Researcher: The target is a DUF6950 domain-containing protein: MNRFRIVEATLARELAKPYAYGSADCFMLGCAFVDALTGSSLAGTYRGAYRTLAGAQRALRRRGHTSLVGFFAAELGQEPKGGAEARLGDLVILHLADGAEHVGVCLGARFVTKTERGRSDKGLADTIAAFHLG

The starting binder is a nanobody: QVQLVESGGGLVQSGDSLRLSCTASGRTSRIFIMGWYRQAPGKRRELVADILLSGSTNYADSVKGRFTISRDNTKDTVYLQMNSLKPEDTAVYYCNALSLREEKDYWGKGTQVTVSS

Predicted structure:
């Protein structure tokens, strides 16, 4: 399956799940993309490890990270790049109106994430970091 | 290459409805996302709505409940039904399509929608 078929299939599968911290949130969306494009097992590692936002933040701190940018930089072995450098299928970190970091994926003119209210598409101005997958 | 042609814009009164359509032609295999953006004078282009090949939709908060996006994948055509139009909806509306094969967004030339009070 080529990269873009993997991106399409992974997004469809993850967006079909009802939002749930620790199983089907934006972090788990990001883990699913990393796993599908790099062969890792991040989703399996973190599934069920938290049930709230506060639990997710504690899980990050236990692994030595205070941000999602830092976490994914370490996990992917990459320096973060700017959102303007993101290519289709790249992982992005977004800063949204709720004041929190969110994980999304670059789909050209928009960056797709999910929230408790469902799929949310954001623009370049909302991005704070990007990472190449695959 | 993908070409996008919009139609259906015009001048209407507040409270009226309008239906935009946009047809993609050319190398149209794997058009993953089709959608509509708009740009009012002096403002940035903003997303109005988009729809994935799967039928999954997304709307800007300002149009939820009033606008409906749909697509006909057999005709590579996207539609925007705009109900309960307001003067704030006045803008040039641009069709957009993301081609996975081309790894590229394509844009139409735009169609003017003007809503008088």
């Amino acid at each position: 399956m080529n990269r873009f078929r993997i991106v399409e299939a992974t997004l469809a599968r993850e967006l079909a799940k009802p939002y749930a911290y620790g199983s089907a949130d934006c972090f788990m969306l990001g883990c699913a993309f990393v796993d599908a494009l790099t062969g890792s097992s991040l989703a399996g590692t973190y599934r069920g490890a938290y049930r709230t936002l506060a639990g997710a933040q504690r899980a990050l701190r236990r692994r030595g990270h205070t941000s999602l940018v830092g976490f994914f930089a370490a996990e992917l072995g990459q320096e973060p790049k700017g959102g303007a450098e993101a290519r289709l299928g790249d992982l992005v970190i977004l800063h949204l109106a709720d004041g929190a970091e969110h994980v999304g994926v670059c789909l050209g003119a928009r960056f797709v994430t999910k929230t408790e209210r469902g799929r949310s598409d954001k623009g370049l101005a909302d991005t704070i970091a990007a990472f190449h997958l695959g | 290459q993908v070409q996008l042609v919009e139609s259906g814009g015009g001048l209407v009164q507040s409270g009226d409805s309008l239906r935009l359509s946009c047809t993609a032609s050319g190398r149209t295999s794997r058009i993953f996302i089709m959608g509509w953006y708009r740009q009012a004078p002096g403002k940035r282009r903003e997303l109005v709505a988009d729809i994935l090949l799967s039928g999954s939709t997304n709307y800007a908060d300002s149009v939820k409940g009033r606008f409906t996006i749909s697509r006909d994948n057999t005709k590579d055509t996207v539609y925007l039904q705009m109900n309960s139009l307001k003067p704030e909806d006045t803008a040039v509306y641009y069709c957009n399509a993301l081609s996975l094969r081309e790894e590229k967004d394509y844009w139409g030339k735009g169609t003017q929608v003007t809503v008088s009070s």

Modeller: All structures and effects on binding here are computed predictions, not laboratory measurements.

Researcher: The first trial is L52I with L98T, numbering each chain sequentially. Binder Leu52 rests on target Arg119, and Leu98 on target Leu88 and Leu107. True or false: the variant is predicted to bind less tightly than our reference, the starting design.

Modeller: True, far less tightly, and it has no reliable pose. The smaller, polar threonine may cover the target's leucines poorly, though either replacement could be responsible.

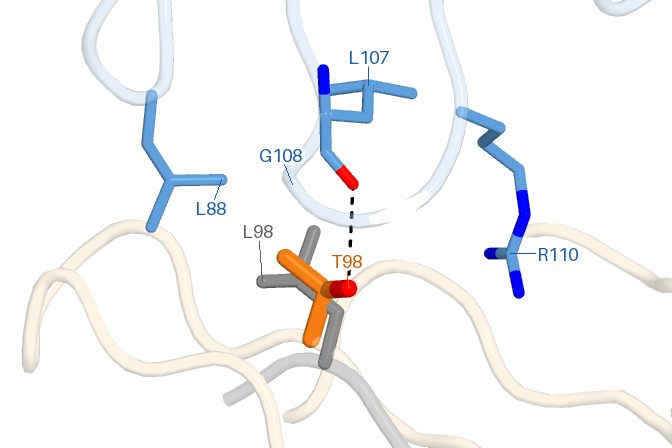
L98T is shown with the old side chain gray, the new one orange, and target Leu88, Leu107 and Arg110 blue. Only one of the repeated predictions is pictured each time, with dashes for its possible hydrogen bonds; some don't hold up in repeat predictions, and the text doesn't count them.

Researcher: Binder Leu53 grazes target Glu8. Would one anticipate weaker binding from L53D with L98E, at that same leucine patch?

Modeller: Yes, much weaker binding is anticipated, with no clear placement. Plausibly one new carboxylate repels target Glu8 and the other is costly to bury.

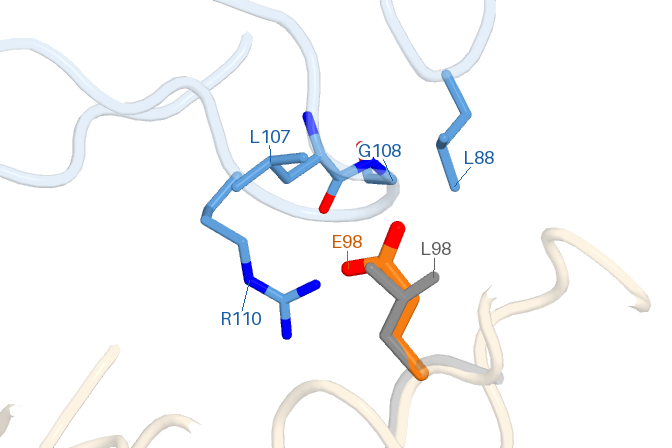
L98E is overlaid on the reference pose beside target Leu88, Leu107 and Arg110.

Researcher: Binder Phe32 touches target Glu8, Leu11 and Leu107. Binder Asp105 salt-bridges target Arg110 and hydrogen-bonds to the Ala109 backbone. Does F32P with D105E render the modelled binder less effective?

Modeller: Yes, far less, and its position is uncertain. Proline may distort CDR1, or the longer glutamate may misplace the charge.

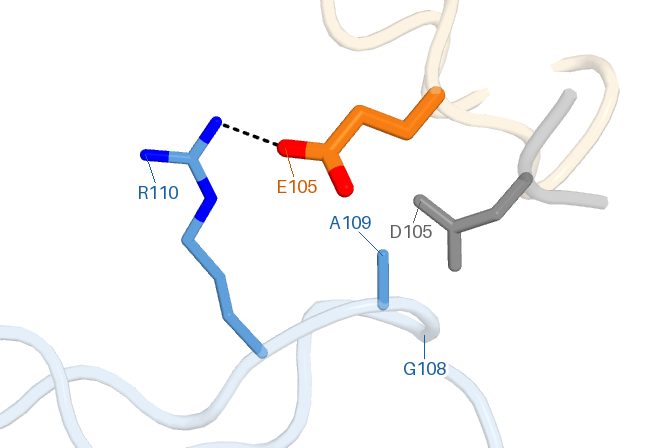
D105E appears with target Gly108, Ala109 and Arg110.

Researcher: Binder Leu52 lies against target Arg119, which Thr57 only brushes. Is predicted binding worse or better with L52T and T57A?

Modeller: Worse. Thr52 hardly reaches that arginine, and Ala57 makes no lasting contact. CDR3 contacts shift, and binder Ile33 leaves target Leu107 and Arg110. Reduced nonpolar bulk at 52 is a possible cause.

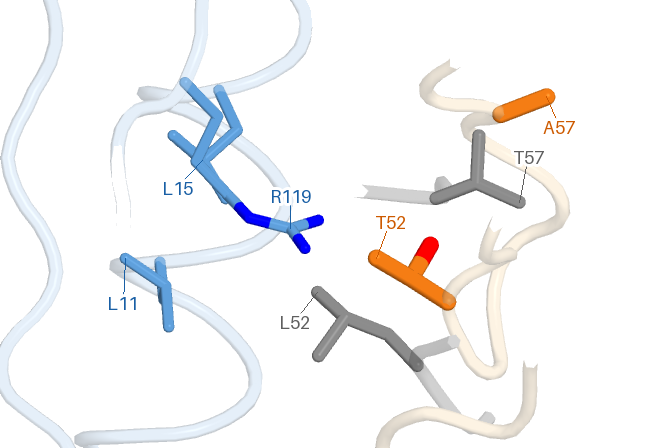
L52T and T57A appear with target Leu11, Leu15 and Arg119.

Researcher: Binder Ile33 contacts target Leu107 and Arg110, and Leu100 contacts target Phe4, Glu8 and Leu88. What happens with I33F and L100R?

Modeller: Predicted binding deteriorates sharply, and no dependable pose emerges. Arginine may suit that largely nonpolar patch badly, or phenylalanine may crowd position 33.

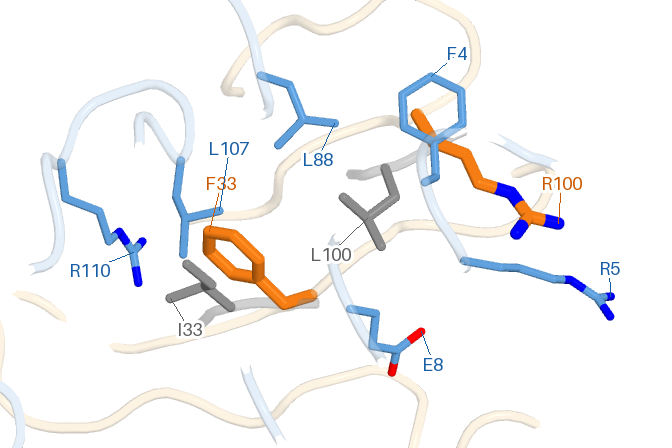
L100R and I33F appear with target Phe4, Glu8, Leu88, Leu107 and Arg110.

Researcher: Next come F32T, S56E and E103I. Phe32 sits on target Glu8, Leu11 and Leu107, Ser56 skims target Arg119, and Glu103 meets target Phe4. True or false: predicted binding is weaker than the reference's.

Modeller: True, much weaker. Without a trustworthy pose, the contacts cannot say which replacement matters.

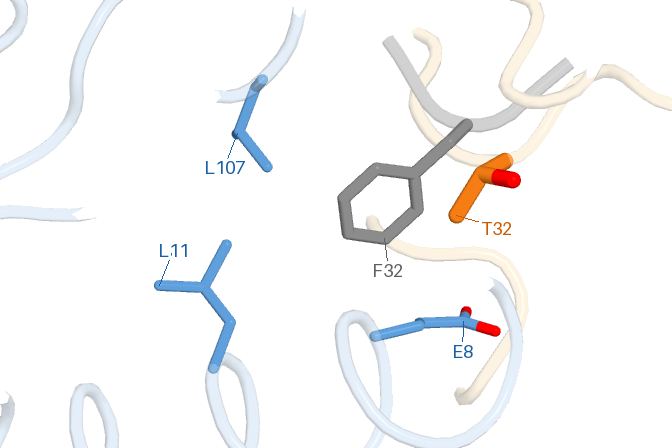
F32T appears with target Glu8, Leu11 and Leu107.

Researcher: Binder Asn58 touches target Asp121, while Asp105 pairs with target Arg110. Would one anticipate weaker binding from N58H with D105G?

Modeller: Yes, far weaker binding is anticipated, with no settled placement. Glycine cannot form the salt bridge, which may account for it.

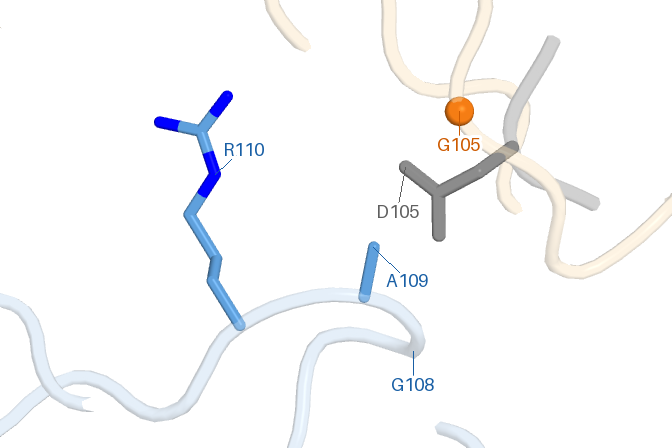
D105G appears with target Gly108, Ala109 and Arg110.

Researcher: Binder Asp50 bridges target Arg110 and Arg119, Ile33 touches target Leu107 and Arg110, and Asn58 meets target Asp121. Do I33W, D50G and N58L render the modelled binder less effective?

Modeller: Yes, far less, and the pose is unresolved. Losing the acid between two arginines is a plausible cause, though three things change together.

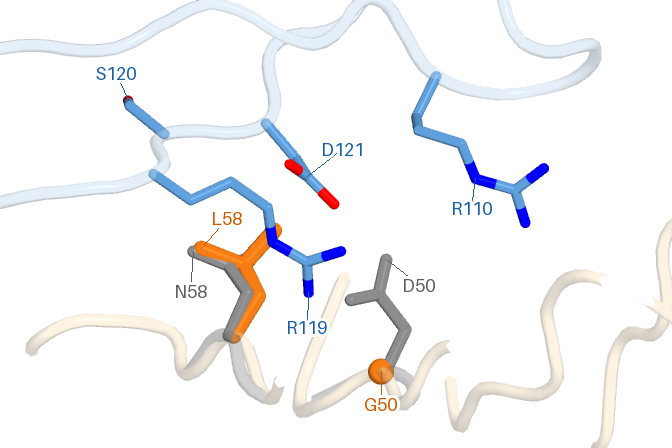
N58L and D50G are overlaid on the reference pose near target Arg110, Arg119 and Asp121.

Researcher: Is predicted binding worse or better with N58Q and E103Q, whose old side chains touch target Asp121 and Phe4, respectively?

Modeller: Better, so this becomes the reference. Gln58 brushes target Arg119, and Gln103 rests on target Leu88. Binder Asp61 gains a salt bridge to target Arg117, while several nonpolar contacts rearrange. A neutral amide may suit the nonpolar surroundings of 103 better than an acid, but neither replacement is tested alone.

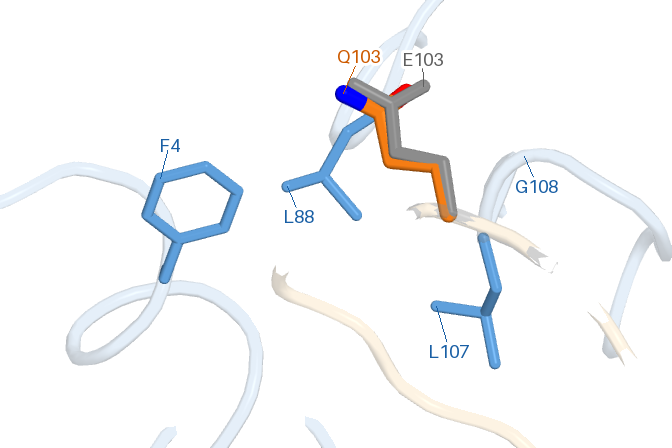
E103Q appears near target Phe4, Leu88 and Leu107, with the old binder overlaid on the new pose.

Researcher: Binder Gly55 has no stable contact, and Leu98 now lies against target Leu107 and Arg110. What happens with G55V and L98W?

Modeller: Predicted binding improves, and both join the reference. Val55 reaches target Ala12 and Ala16, while Trp98 keeps the leucine's partners. Binder Leu52 and Ser56 pick up target Leu15, although Asn96 loses its hydrogen bond to target Arg110. Covering more of the nonpolar helix face probably helps, as may the broad indole ring.

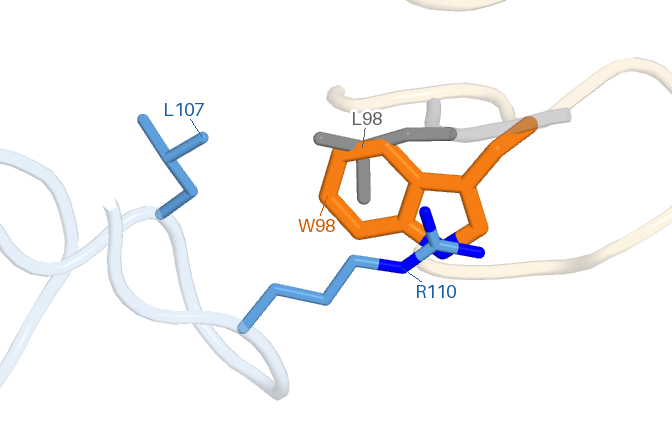
L98W appears with target Leu107 and Arg110.

Researcher: Binder Val55 covers those alanines, and Asp50 now pairs with target Arg119, near Asp121. True or false: D50T with V55A is predicted to bind less tightly.

Modeller: True, far less tightly, with no credible pose. Removing the salt bridge and shrinking the helix contact could both contribute.

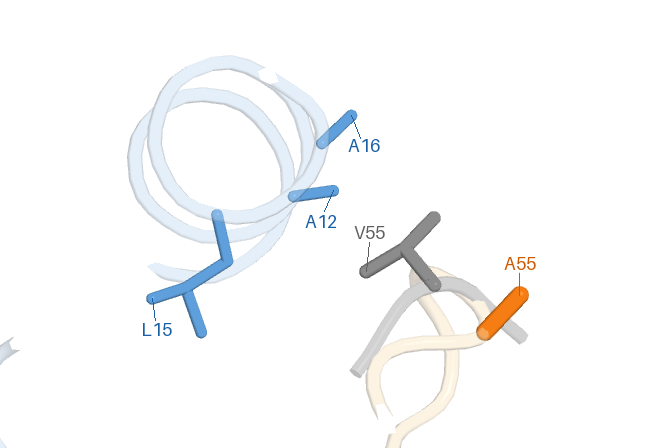
V55A is overlaid on the reference pose beside target Ala12, Leu15 and Ala16.

Researcher: Binder Leu52 touches target Leu11, Leu15 and Arg119, and Trp98 touches target Leu107 and Arg110. Would one anticipate weaker binding from L52H with W98Y?

Modeller: Yes, much weaker binding is anticipated. Tyr98 hydrogen-bonds to the target backbone at Leu107 and Ala109, but His52 keeps only target Leu15. Binder Gln58 and Gln103 each lose a hydrogen bond. The new bonds apparently fail to offset these losses.

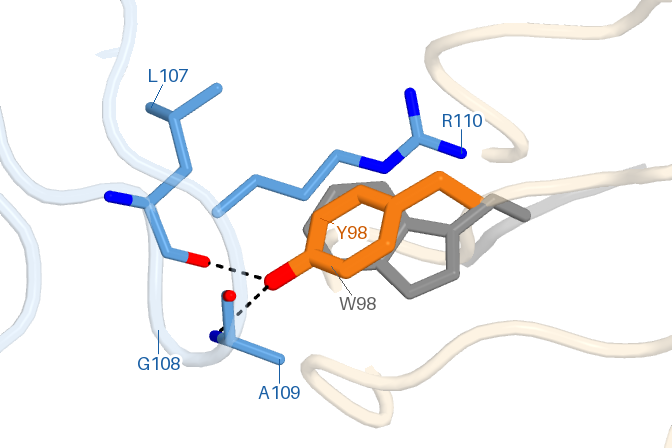
W98Y appears with target Leu107, Ala109 and Arg110.

Researcher: Binder Ser56 touches target Leu15 and hydrogen-bonds to Arg119. Binder Leu100 nestles against target Phe4, Leu88 and Leu107. Does S56T with L100F render the modelled binder less effective?

Modeller: Yes, far less. Phe100 adds target Val7 and Glu8, while Thr56 touches the serine's partners without its hydrogen bonds. Those bonds may matter more than added contact, or the ring may fit awkwardly.

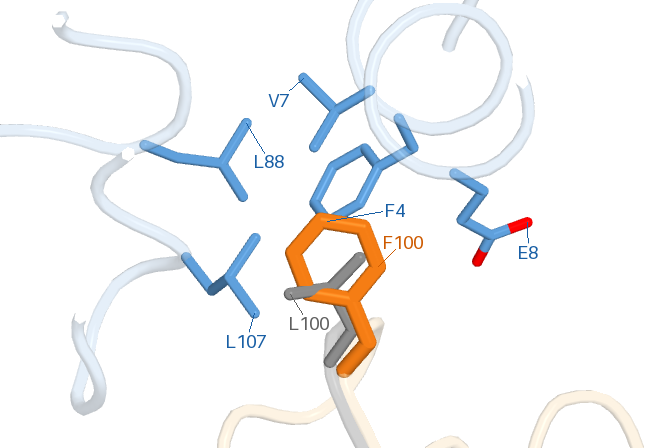
L100F appears with target Phe4, Val7, Glu8, Leu88 and Leu107.

Researcher: Binder Phe32 still contacts target Glu8, Leu11 and Leu107, and Asp50 pairs with target Arg119. Is predicted binding worse or better with F32M and D50L?

Modeller: Far worse, with no reliable placement. Leucine may leave that arginine's charge uncompensated, though methionine's share is unknown.

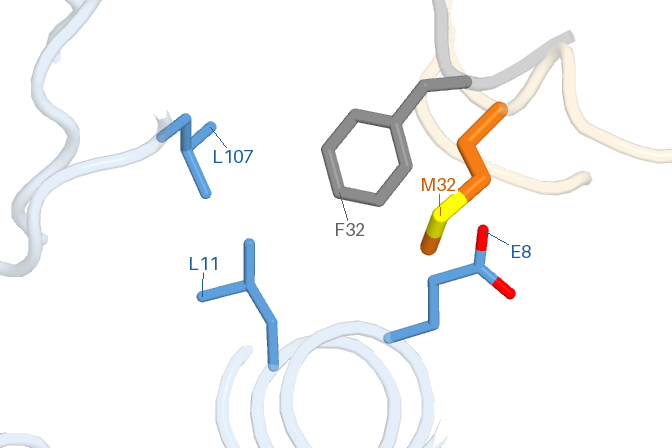
F32M is overlaid on the reference pose beside target Glu8, Leu11 and Leu107.

Researcher: Binder Val55 sits on target Ala12 and Ala16, and Thr57 grazes target Arg119. What happens with V55T and T57G?

Modeller: Predicted binding deteriorates. Thr55 only skims target Ala12 and Leu15, and Gly57 has no persistent contact. A hydroxyl probably suits this helix face less than a methyl does, and glycine may loosen CDR2.

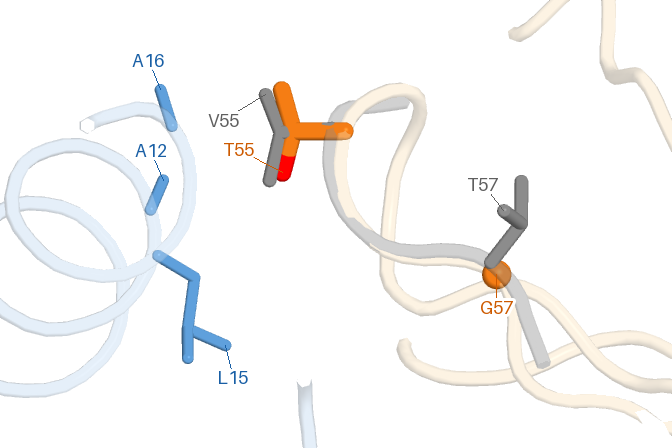
V55T and T57G appear with target Ala12, Leu15 and Ala16.

Researcher: Now take L52W, T57Y and Q103A. Leu52 contacts target Leu11, Leu15 and Arg119, Thr57 brushes that arginine, and Gln103 now hydrogen-bonds to the target backbone at Leu107 and Ala109. True or false: predicted binding weakens.

Modeller: True, greatly. Trp52 spreads over target Leu15, Leu107, Val112, Arg119 and Asp121, while Tyr57 and Ala103 make only glancing contact. Binder Phe32 and Leu100 lose target Leu107. The tryptophan may displace its neighbours, and alanine cannot make the glutamine's bonds.

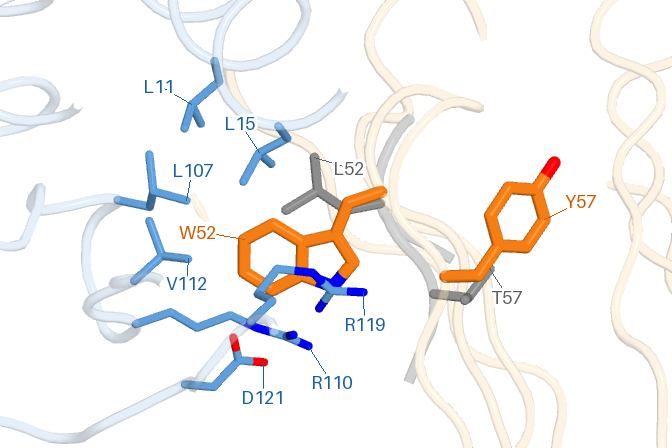
L52W and T57Y appear with target Leu15, Leu107, Val112, Arg119 and Asp121.

Researcher: Binder Asp50 bridges to target Arg119, and Leu100 meets target Phe4, Leu88 and Leu107. Would one anticipate weaker binding from D50Y with L100V?

Modeller: Yes, far weaker binding is anticipated, and no pose is convincing. The missing charge is again a suspect, and valine may be too short for its patch.

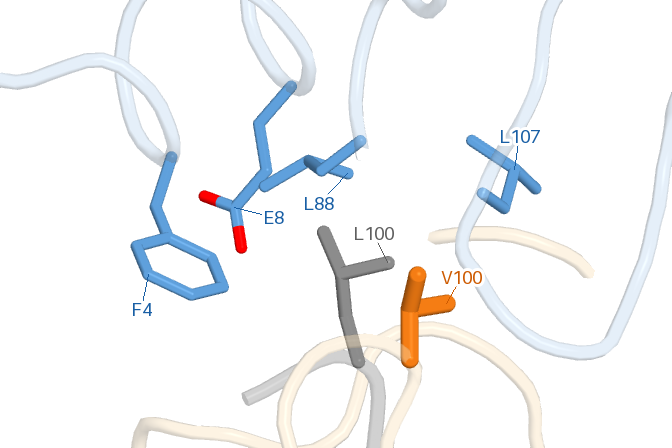
L100V is overlaid on the reference pose near target Phe4, Glu8, Leu88 and Leu107.

Researcher: Binder Phe32 lies on target Glu8, Leu11 and Leu107. Binder Ile33 grazes target Arg110 and Arg119, and Thr57 grazes the latter. Do F32S, I33L and T57A render the modelled binder less effective?

Modeller: No, more effective, and all three enter the reference. Ser32 just reaches target Glu8, while Leu33 and Ala57 keep the earlier light contacts. Binder Leu53 gains target Leu11 and Leu100 regains target Glu8, though Trp98 loses target Leu107. The small serine may let neighbours settle against the helix, but its effect is not isolated.

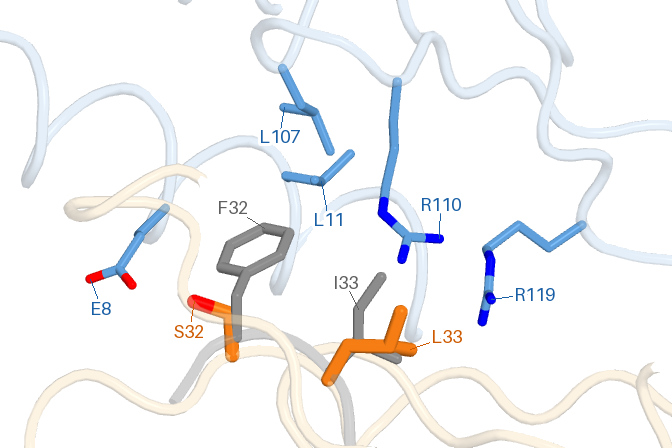
F32S and I33L appear with target Glu8, Leu11, Leu107, Arg110 and Arg119.

Researcher: Which design is best overall?

Modeller: That last one, predicted to bind far better than the start, in a well-defined pose. It carries F32S, I33L, G55V, T57A, N58Q, L98W and E103Q: QVQLVESGGGLVQSGDSLRLSCTASGRTSRISLMGWYRQAPGKRRELVADILLSVSAQYADSVKGRFTISRDNTKDTVYLQMNSLKPEDTAVYYCNAWSLREQKDYWGKGTQVTVSS

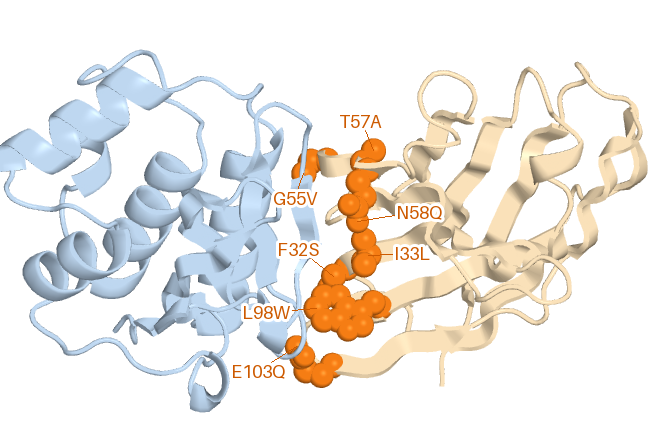
The final complex shows the target in pale blue and the binder in pale orange, with side chains that differ from the start as orange spheres.

Researcher: What does this target want from a binder?

Modeller: The predictions favor an interface carried by CDR2 and CDR3, although preferences at single positions are inferred from combined replacements. Aliphatic side chains suit the nonpolar surfaces: binder Leu53 and Val55 along the target helix from Glu8 to Ala16, and binder Leu100 among target Phe4, Leu88 and Leu107.

Each central arginine gets an acid and a nonpolar neighbour: binder Asp50 and Leu52 for target Arg119, and binder Asp105 and Trp98 for target Arg110. Neutral polar groups add hydrogen bonds, from binder Ser56 to target Arg119, Gln58 to target Asp121, and Gln103 to the target backbone. Binder position 32 needs no aromatic ring in this setting.

The predictions disfavor designs that remove either acid, put small polar or charged groups at 98, shrink Val55 or make it polar, or replace the leucines at 52 and 100, even with larger rings that touch more of the target.